Mutations at the interface of a minibinder with D-aminoacyl-tRNA deacylase

The target was bacterial D-aminoacyl-tRNA deacylase, an enzyme that removes D-amino acids from mischarged tRNAs. The site comprised a helical surface with adjoining loops and strands. All structures and binding outcomes were computed rather than measured.

Target sequence: MKVVIQRVSEASVTVNQEEISRISSGFLLLIGVSEEDTQEDADWLVKKVVQLRVFSDDSGKMNRSIQDIQGEILCVSQFTLFADYKKGNRPSFIKAAKPDIAIPLFEYFKAQISKYQIPVKSGVFGADMKVSLLNDGPVTILMDSKTKE

Starting binder sequence: GRMPKLRLLSFKPIMELKGVKFDKNYTLYYGEADAIDEDGKRYKASAVLWVSKKTGEIAEAVYMDPLRVQ

Folding the sequences together gives this model.
Amino acid sequence: MKVVIQRVSEASVTVNQEEISRISSGFLLLIGVSEEDTQEDADWLVKKVVQLRVFSDDSGKMNRSIQDIQGEILCVSQFTLFADYKKGNRPSFIKAAKPDIAIPLFEYFKAQISKYQIPVKSGVFGADMKVSLLNDGPVTILMDSKTKE
Amino acid sequence: GRMPKLRLLSFKPIMELKGVKFDKNYTLYYGEADAIDEDGKRYKASAVLWVSKKTGEIAEAVYMDPLRVQ
């Protein structure tokens, strides 16, 4: 499972020209589910995201987590994180999980975040989403549960 | 943002979380919940329930995006 984490001062999702979700300070998460992913991949990533110390303390050092700042999380499904671009210029997404695997695991991922008492919002799985964000930093981190990078 | 502490009043299941290996002791359901906080304020939320395979009882409910109801 892959997650792109962007530290934001604000983020929102618009579908059909209607804003369906919005957060203030926290994380925008772009979440890609593969065919091989299980709840163990989600549990590991959720723990890493929640514990990630990328918010400034009183001395300006990155020593605070999203819980320490009482931040919010906006979760967006992003199967294109499994792009295979090595052959030709049109990417393939064959490793991305189909909706019958991806949707349950995406909902489970959100529920695991909510167990940490972090407000969690999301887009619409598989919709044509317009994602607006202000990356505050910038700070962008890629996590992959299979390589644990 | 603070999450209200909620208690389940009712639950409408939308799907069982299948095709993913979840806890051997629980069946997980995603659905819509009616819930109440410690002040008696009512909410509608998405929820995931952990239901004991052994007893059929709800061991845990986790709420997402709760909206206050009048």

Much of the site lay between target Ile103 and Ser122, where charged and nonpolar side chains were interspersed. The starting 70-residue minibinder could not be placed reliably on the target. Each design was made from, and compared with, the best so far, termed the baseline.

1. The mutation p.Val20Pro was predicted to stabilize binding. The binder now adopted a defined pose, although Pro20, in a loop, made no persistent contact with the target. Proline restricts backbone rotation, so it may have acted indirectly by shaping the loop. This design became the baseline.

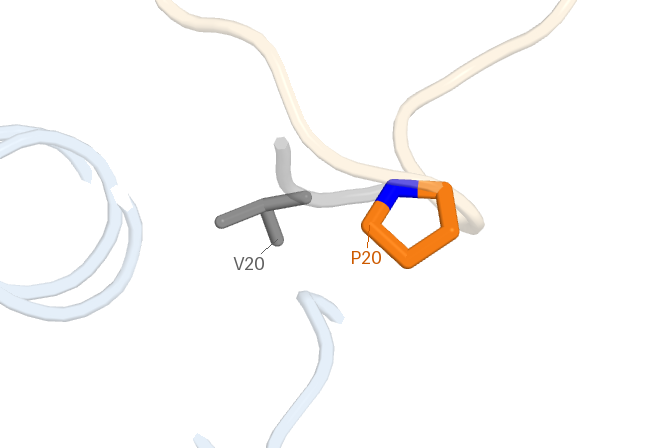
The p.Val20Pro site, with the old binder laid onto the new pose; old side chains are gray, new ones orange, and target residues, when near enough to be drawn, blue. Here and below, any dashes link polar atoms that lie close in one sampled model; the text goes by what most predictions agree on, which may be fewer bonds.

2. For p.Tyr63Phe, the models suggested no real difference in affinity. Both residues, in the binder's fourth strand, formed a backbone hydrogen bond to target Ser114, so the tyrosine hydroxyl appeared dispensable. The baseline kept Tyr63.

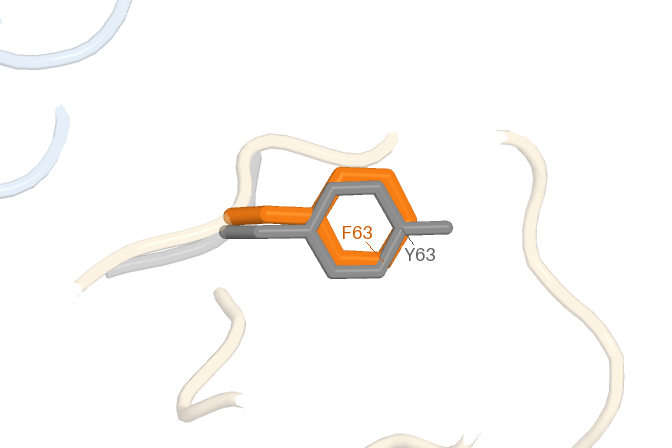
The p.Tyr63Phe site, with no target residue near enough to be drawn.

3. The mutant p.Leu17Arg/p.Phe22Ile/p.Val48Ala was classed as strongly reducing predicted affinity. In the baseline, loop residue Leu17 had rested against target Pro104 and Glu107, Phe22 against target Gln39, Pro104, Leu105 and Tyr108, and third-strand Val48 against target Ala111. No dependable complex remained. Adding charge and shrinking nonpolar side chains plausibly disrupted this packing, but the individual effects could not be separated.

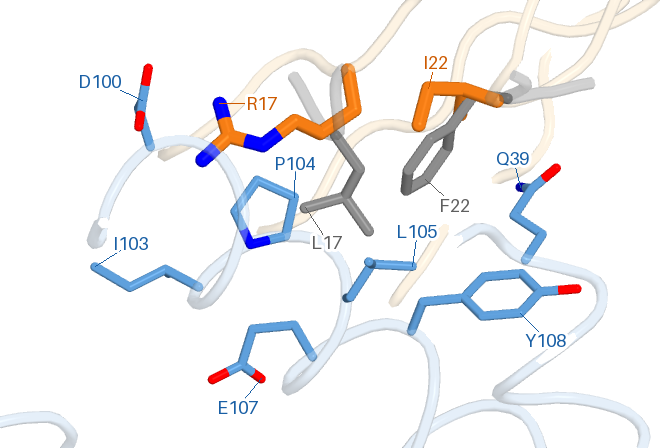
Mutations p.Leu17Arg/p.Phe22Ile laid onto the earlier pose, near target Gln39, Pro104, Glu107 and Tyr108.

4. The p.Leu17Phe/p.Leu28Ile/p.Tyr63Phe design was expected to be far less able to bind. Its placement became uncertain, whereas the baseline had set Leu17 against target Pro104 and Glu107, and second-strand Leu28 against target Tyr108. Because p.Tyr63Phe alone had been neutral, the likelier causes were the bulkier ring at position 17, the altered branching at 28, or both.

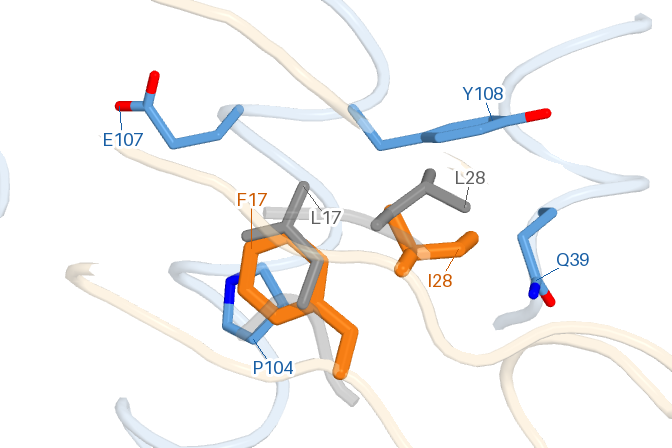
Mutations p.Leu17Phe/p.Leu28Ile with target Gln39, Pro104, Glu107 and Tyr108.

5. Under p.Met3Thr/p.Asp23Glu/p.Val51Leu, modelled affinity fell sharply. Two binder loop residues had engaged the target, Met3 by packing against Gln117 and Pro119, and Asp23 through a backbone hydrogen bond to Gln39. Binder Val51, in the third strand, had no regular partner. The mutant lacked a defined pose. Threonine may have been too short to replace methionine, though either accompanying mutation could have contributed.

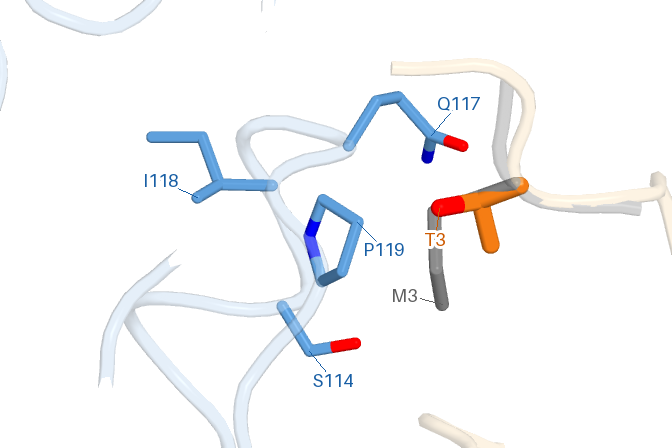
Mutation p.Met3Thr laid onto the earlier pose, beside target Ser114, Gln117, Ile118 and Pro119.

6. The computed verdict on p.Tyr30Gln/p.Glu60Val/p.Val62Phe was that it destabilized binding. Second-strand Tyr30 had lain against target Glu107. In the fourth strand, Glu60 had formed a salt bridge with target Lys115, and Val62 had fitted against target Ala111, Ser114 and Lys115. The binder could no longer be positioned with confidence, perhaps because of the lost ring, the lost charge or crowding at position 62.

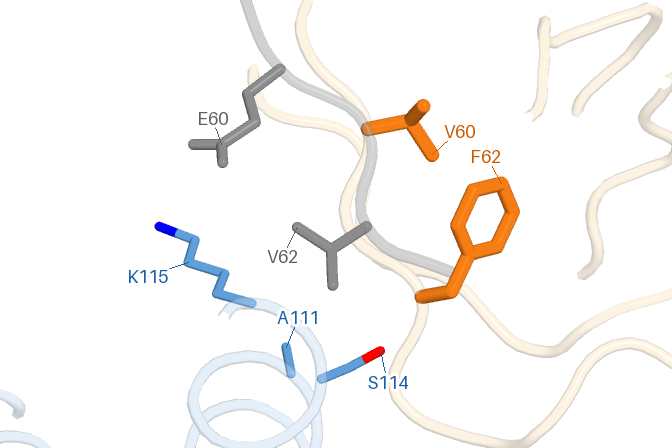
Mutations p.Glu60Val/p.Val62Phe laid onto the earlier pose, with target Ala111, Ser114 and Lys115.

7. For p.Lys21Leu/p.Phe22Leu/p.Val62Thr, the models pointed to a large loss of affinity. Binder Lys21 had leaned on target Thr38, next to the broad contact made by binder Phe22, but the mutant gave no reliable arrangement. Leucine removed the aromatic face at position 22, and threonine put a hydroxyl where Val62 had met the target helix. Any of these mutations might have been responsible.

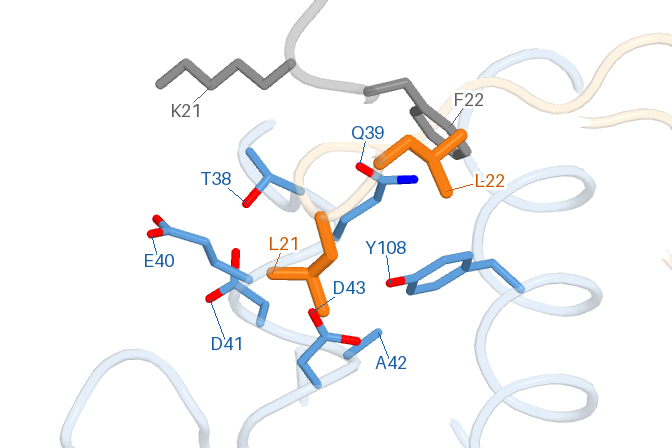
Mutations p.Lys21Leu/p.Phe22Leu laid onto the earlier pose, near target Thr38, Gln39, Glu40 and Tyr108.

8. The single mutant p.Phe22Tyr was classed as affinity-reducing in the prediction. Phenylalanine had nestled among target Gln39, Pro104, Leu105 and Tyr108, and with tyrosine the pose became doubtful. Burying a hydroxyl without a partner is costly, which may have mattered in this baseline's arrangement of the loop. The baseline still carried only p.Val20Pro.

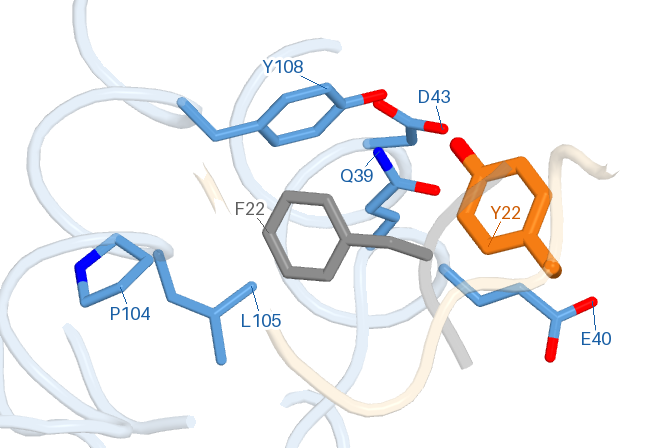
Mutation p.Phe22Tyr laid onto the earlier pose, among target Gln39, Pro104, Leu105 and Tyr108.

9. The p.Pro66Ile design was expected to be far better able to bind. The loop proline had made no lasting contact, and isoleucine only grazed target Lys121. Its neighbor Asp65, however, gained a salt bridge with target Lys110, a backbone-to-backbone hydrogen bond with target Val120 and a hydrogen bond to the backbone of target Ser122. Removing the proline probably freed the chain to align with this target strand. Elsewhere, binder Lys21, Phe22 and Asp23 lost their respective interactions with target Thr38, Pro104 and Gln39, although Asp23 still brushed the last. The mutation was carried forward.

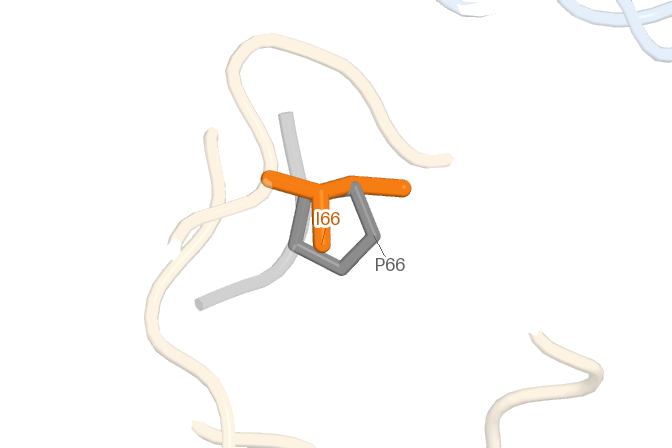
The p.Pro66Ile site, with no target residue near enough to be drawn.

10. Under p.Met15Arg/p.Phe22Tyr/p.Asp23Glu, predicted affinity rose. First-strand Met15 had contacted target Ile103 and Pro104; arginine kept the Ile103 contact and added a salt bridge with target Glu107. Binder Tyr22 stayed against target Gln39 but left Tyr108, and binder Glu23 lost the faint contact with Gln39. The new charge pair was a plausible source of the gain, although it was not isolated. Tyr22, unfavorable earlier, was either tolerated in the altered interface or outweighed. All three mutations entered the baseline.

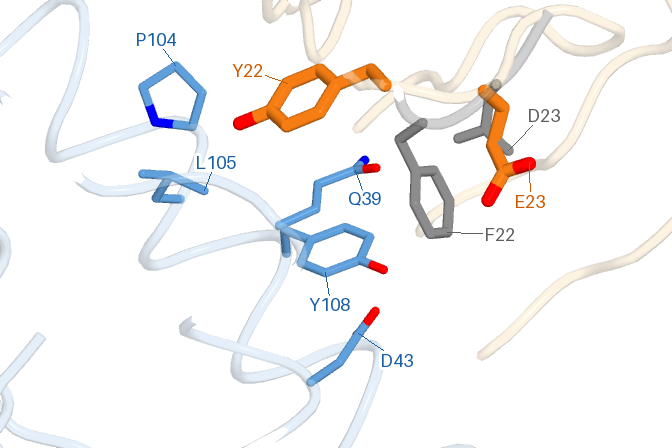
Mutations p.Phe22Tyr/p.Asp23Glu with target Gln39, Asp43, Pro104, Leu105 and Tyr108.

11. The mutation p.Glu60Gln was predicted to destabilize binding severely. The salt bridge with target Lys115 disappeared and the binder shifted, leaving Gln60 in marginal contact with target Ile103 and separating binder Val62 from Lys115. Since glutamine is similar in size to glutamate, the negative charge appeared to help hold this strand in place. Glu60 was retained.

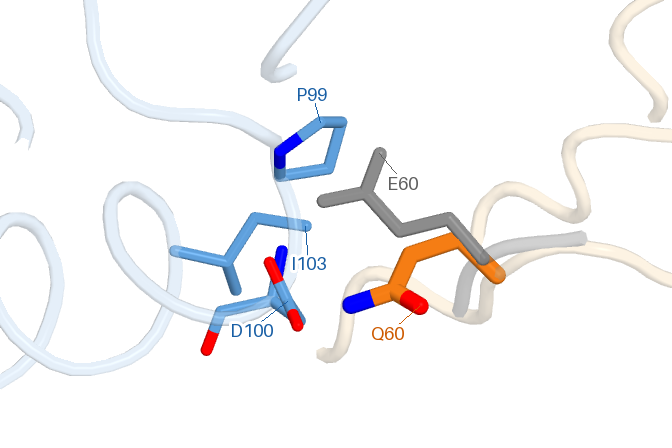
Mutation p.Glu60Gln, with the old binder laid onto the new pose, near target Pro99, Asp100 and Ile103.

12. For p.Tyr63Thr, the models indicated a large loss of affinity. Tyr63 had made a backbone hydrogen bond to target Ser114, and the mutant had no well-defined binding position. That contact did not explain the result, since threonine offers the same backbone groups. The ring may instead have supported the binder's own structure.

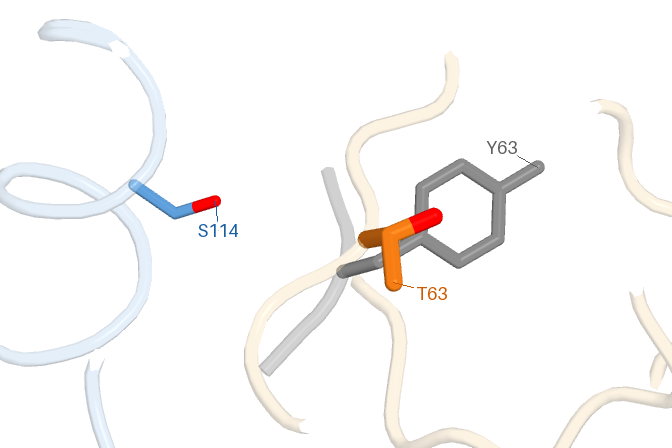
Mutation p.Tyr63Thr laid onto the earlier pose, beside target Ser114.

13. The mutant p.Lys21Glu was classed as neutral for computed affinity. The loop lysine had only skimmed target Gln39 and Glu40, and glutamate found no consistent partner. Tolerance of a charge reversal suggested that this position was peripheral. The baseline was unchanged.

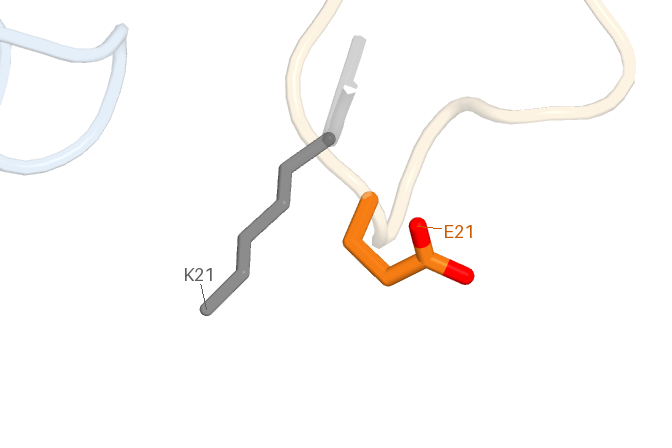
Mutation p.Lys21Glu, with the old binder laid onto the new pose and no target residue near enough to be drawn.

14. The p.Tyr63Trp design was expected to bind about as well as the baseline. The backbone hydrogen bond to target Ser114 persisted, and binder Tyr22 gained a hydrogen bond to target Asp43 without evident benefit. Taken with the phenylalanine and threonine results, this suggested that position 63 favored an aromatic ring, with little preference among them. The mutation was not carried forward.

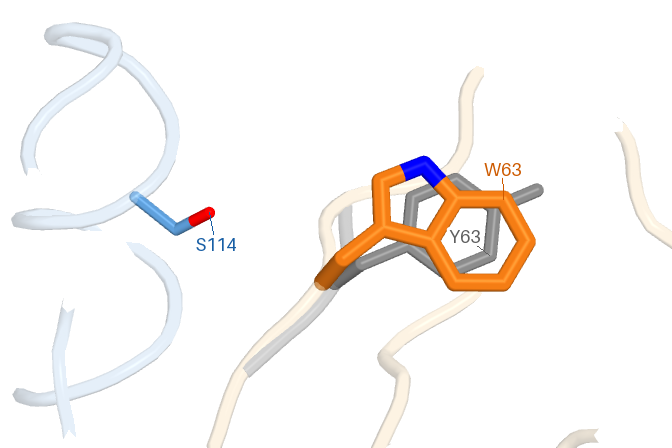
Mutation p.Tyr63Trp beside target Ser114.

15. Under p.Asp65Gln, modelled affinity dropped steeply. Aspartate had linked its loop to target Lys110, Val120 and Ser122, whereas glutamine left the complex unresolved. Being neutral and longer, glutamine could not form the salt bridge and probably fitted the neighboring hydrogen bonds poorly. Asp65 was retained.

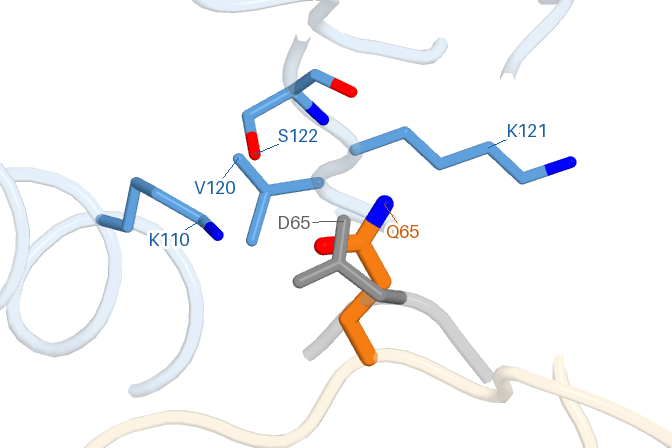
Mutation p.Asp65Gln laid onto the earlier pose, with target Lys110, Val120, Lys121 and Ser122.

16. The computed verdict on p.Arg15Glu was that it greatly destabilized binding. Arginine had lain against target Ile103 and paired with target Glu107, but with glutamate no trustworthy pose emerged. Because uncharged methionine had supported a pose here, repulsion from Glu107 probably added to the loss of the salt bridge. The baseline kept Arg15.

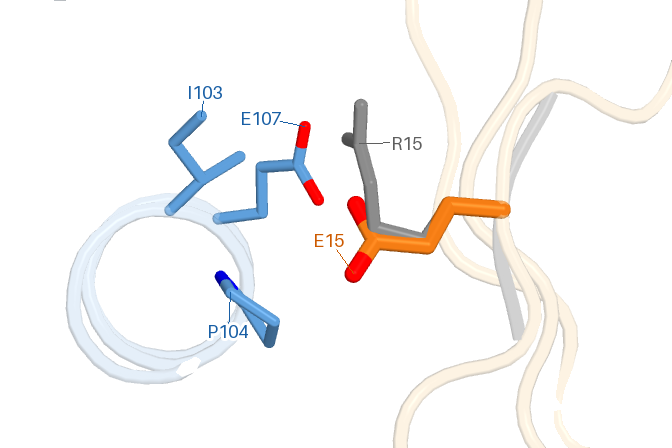
Mutation p.Arg15Glu laid onto the earlier pose, with target Ile103, Pro104 and Glu107.

Design 10 was the best overall, carrying p.Met15Arg/p.Val20Pro/p.Phe22Tyr/p.Asp23Glu/p.Pro66Ile. Its interface was modelled with confidence, and it was predicted to bind far better than the starting binder.

Final binder sequence: GRMPKLRLLSFKPIRELKGPKYEKNYTLYYGEADAIDEDGKRYKASAVLWVSKKTGEIAEAVYMDILRVQ

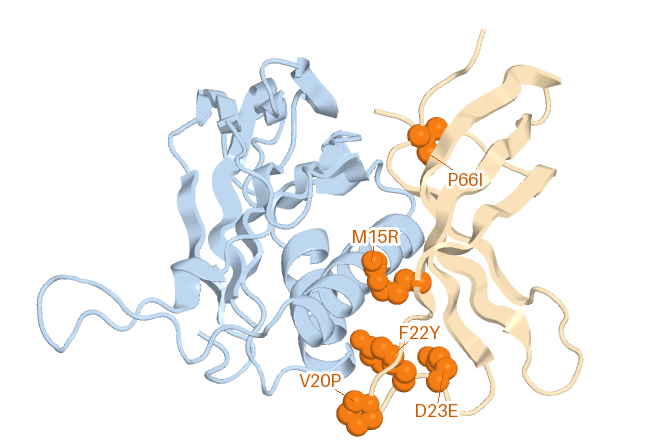
The final complex, with the target pale blue, the binder pale orange and side chains differing from the start as orange spheres.

The predictions favored a binder that covered the target helix with nonpolar and aromatic side chains. Binder Leu17, Leu28 and Tyr30 together covered target Pro104, Glu107 and Tyr108, while binder Val48, Trp50, Val62 and Met64 met the surface around target Ala111 and Lys115. At the margins, binder Met3 lay on the target's Gln117 to Pro119 loop, Gly1 made a backbone hydrogen bond with target Gln70, and Tyr22 rested on target Gln39. Evidence for the individual packing residues was limited, as most were mutated only in combination or not at all.

The predictions also favored complementary charges: arginine at binder position 15 for target Glu107, glutamate at 60 for target Lys115, and aspartate at 65 for target Lys110 and the adjacent strand. They preferred proline to valine at 20, isoleucine to proline at 66, and an aromatic residue at 63, while accepting either charge at 21. They disfavored neutralizing Glu60 or Asp65, placing an acid at 15, and combinations that altered the size, shape or polarity of the side chains covering the helix at positions 17, 28, 30, 48 and 62.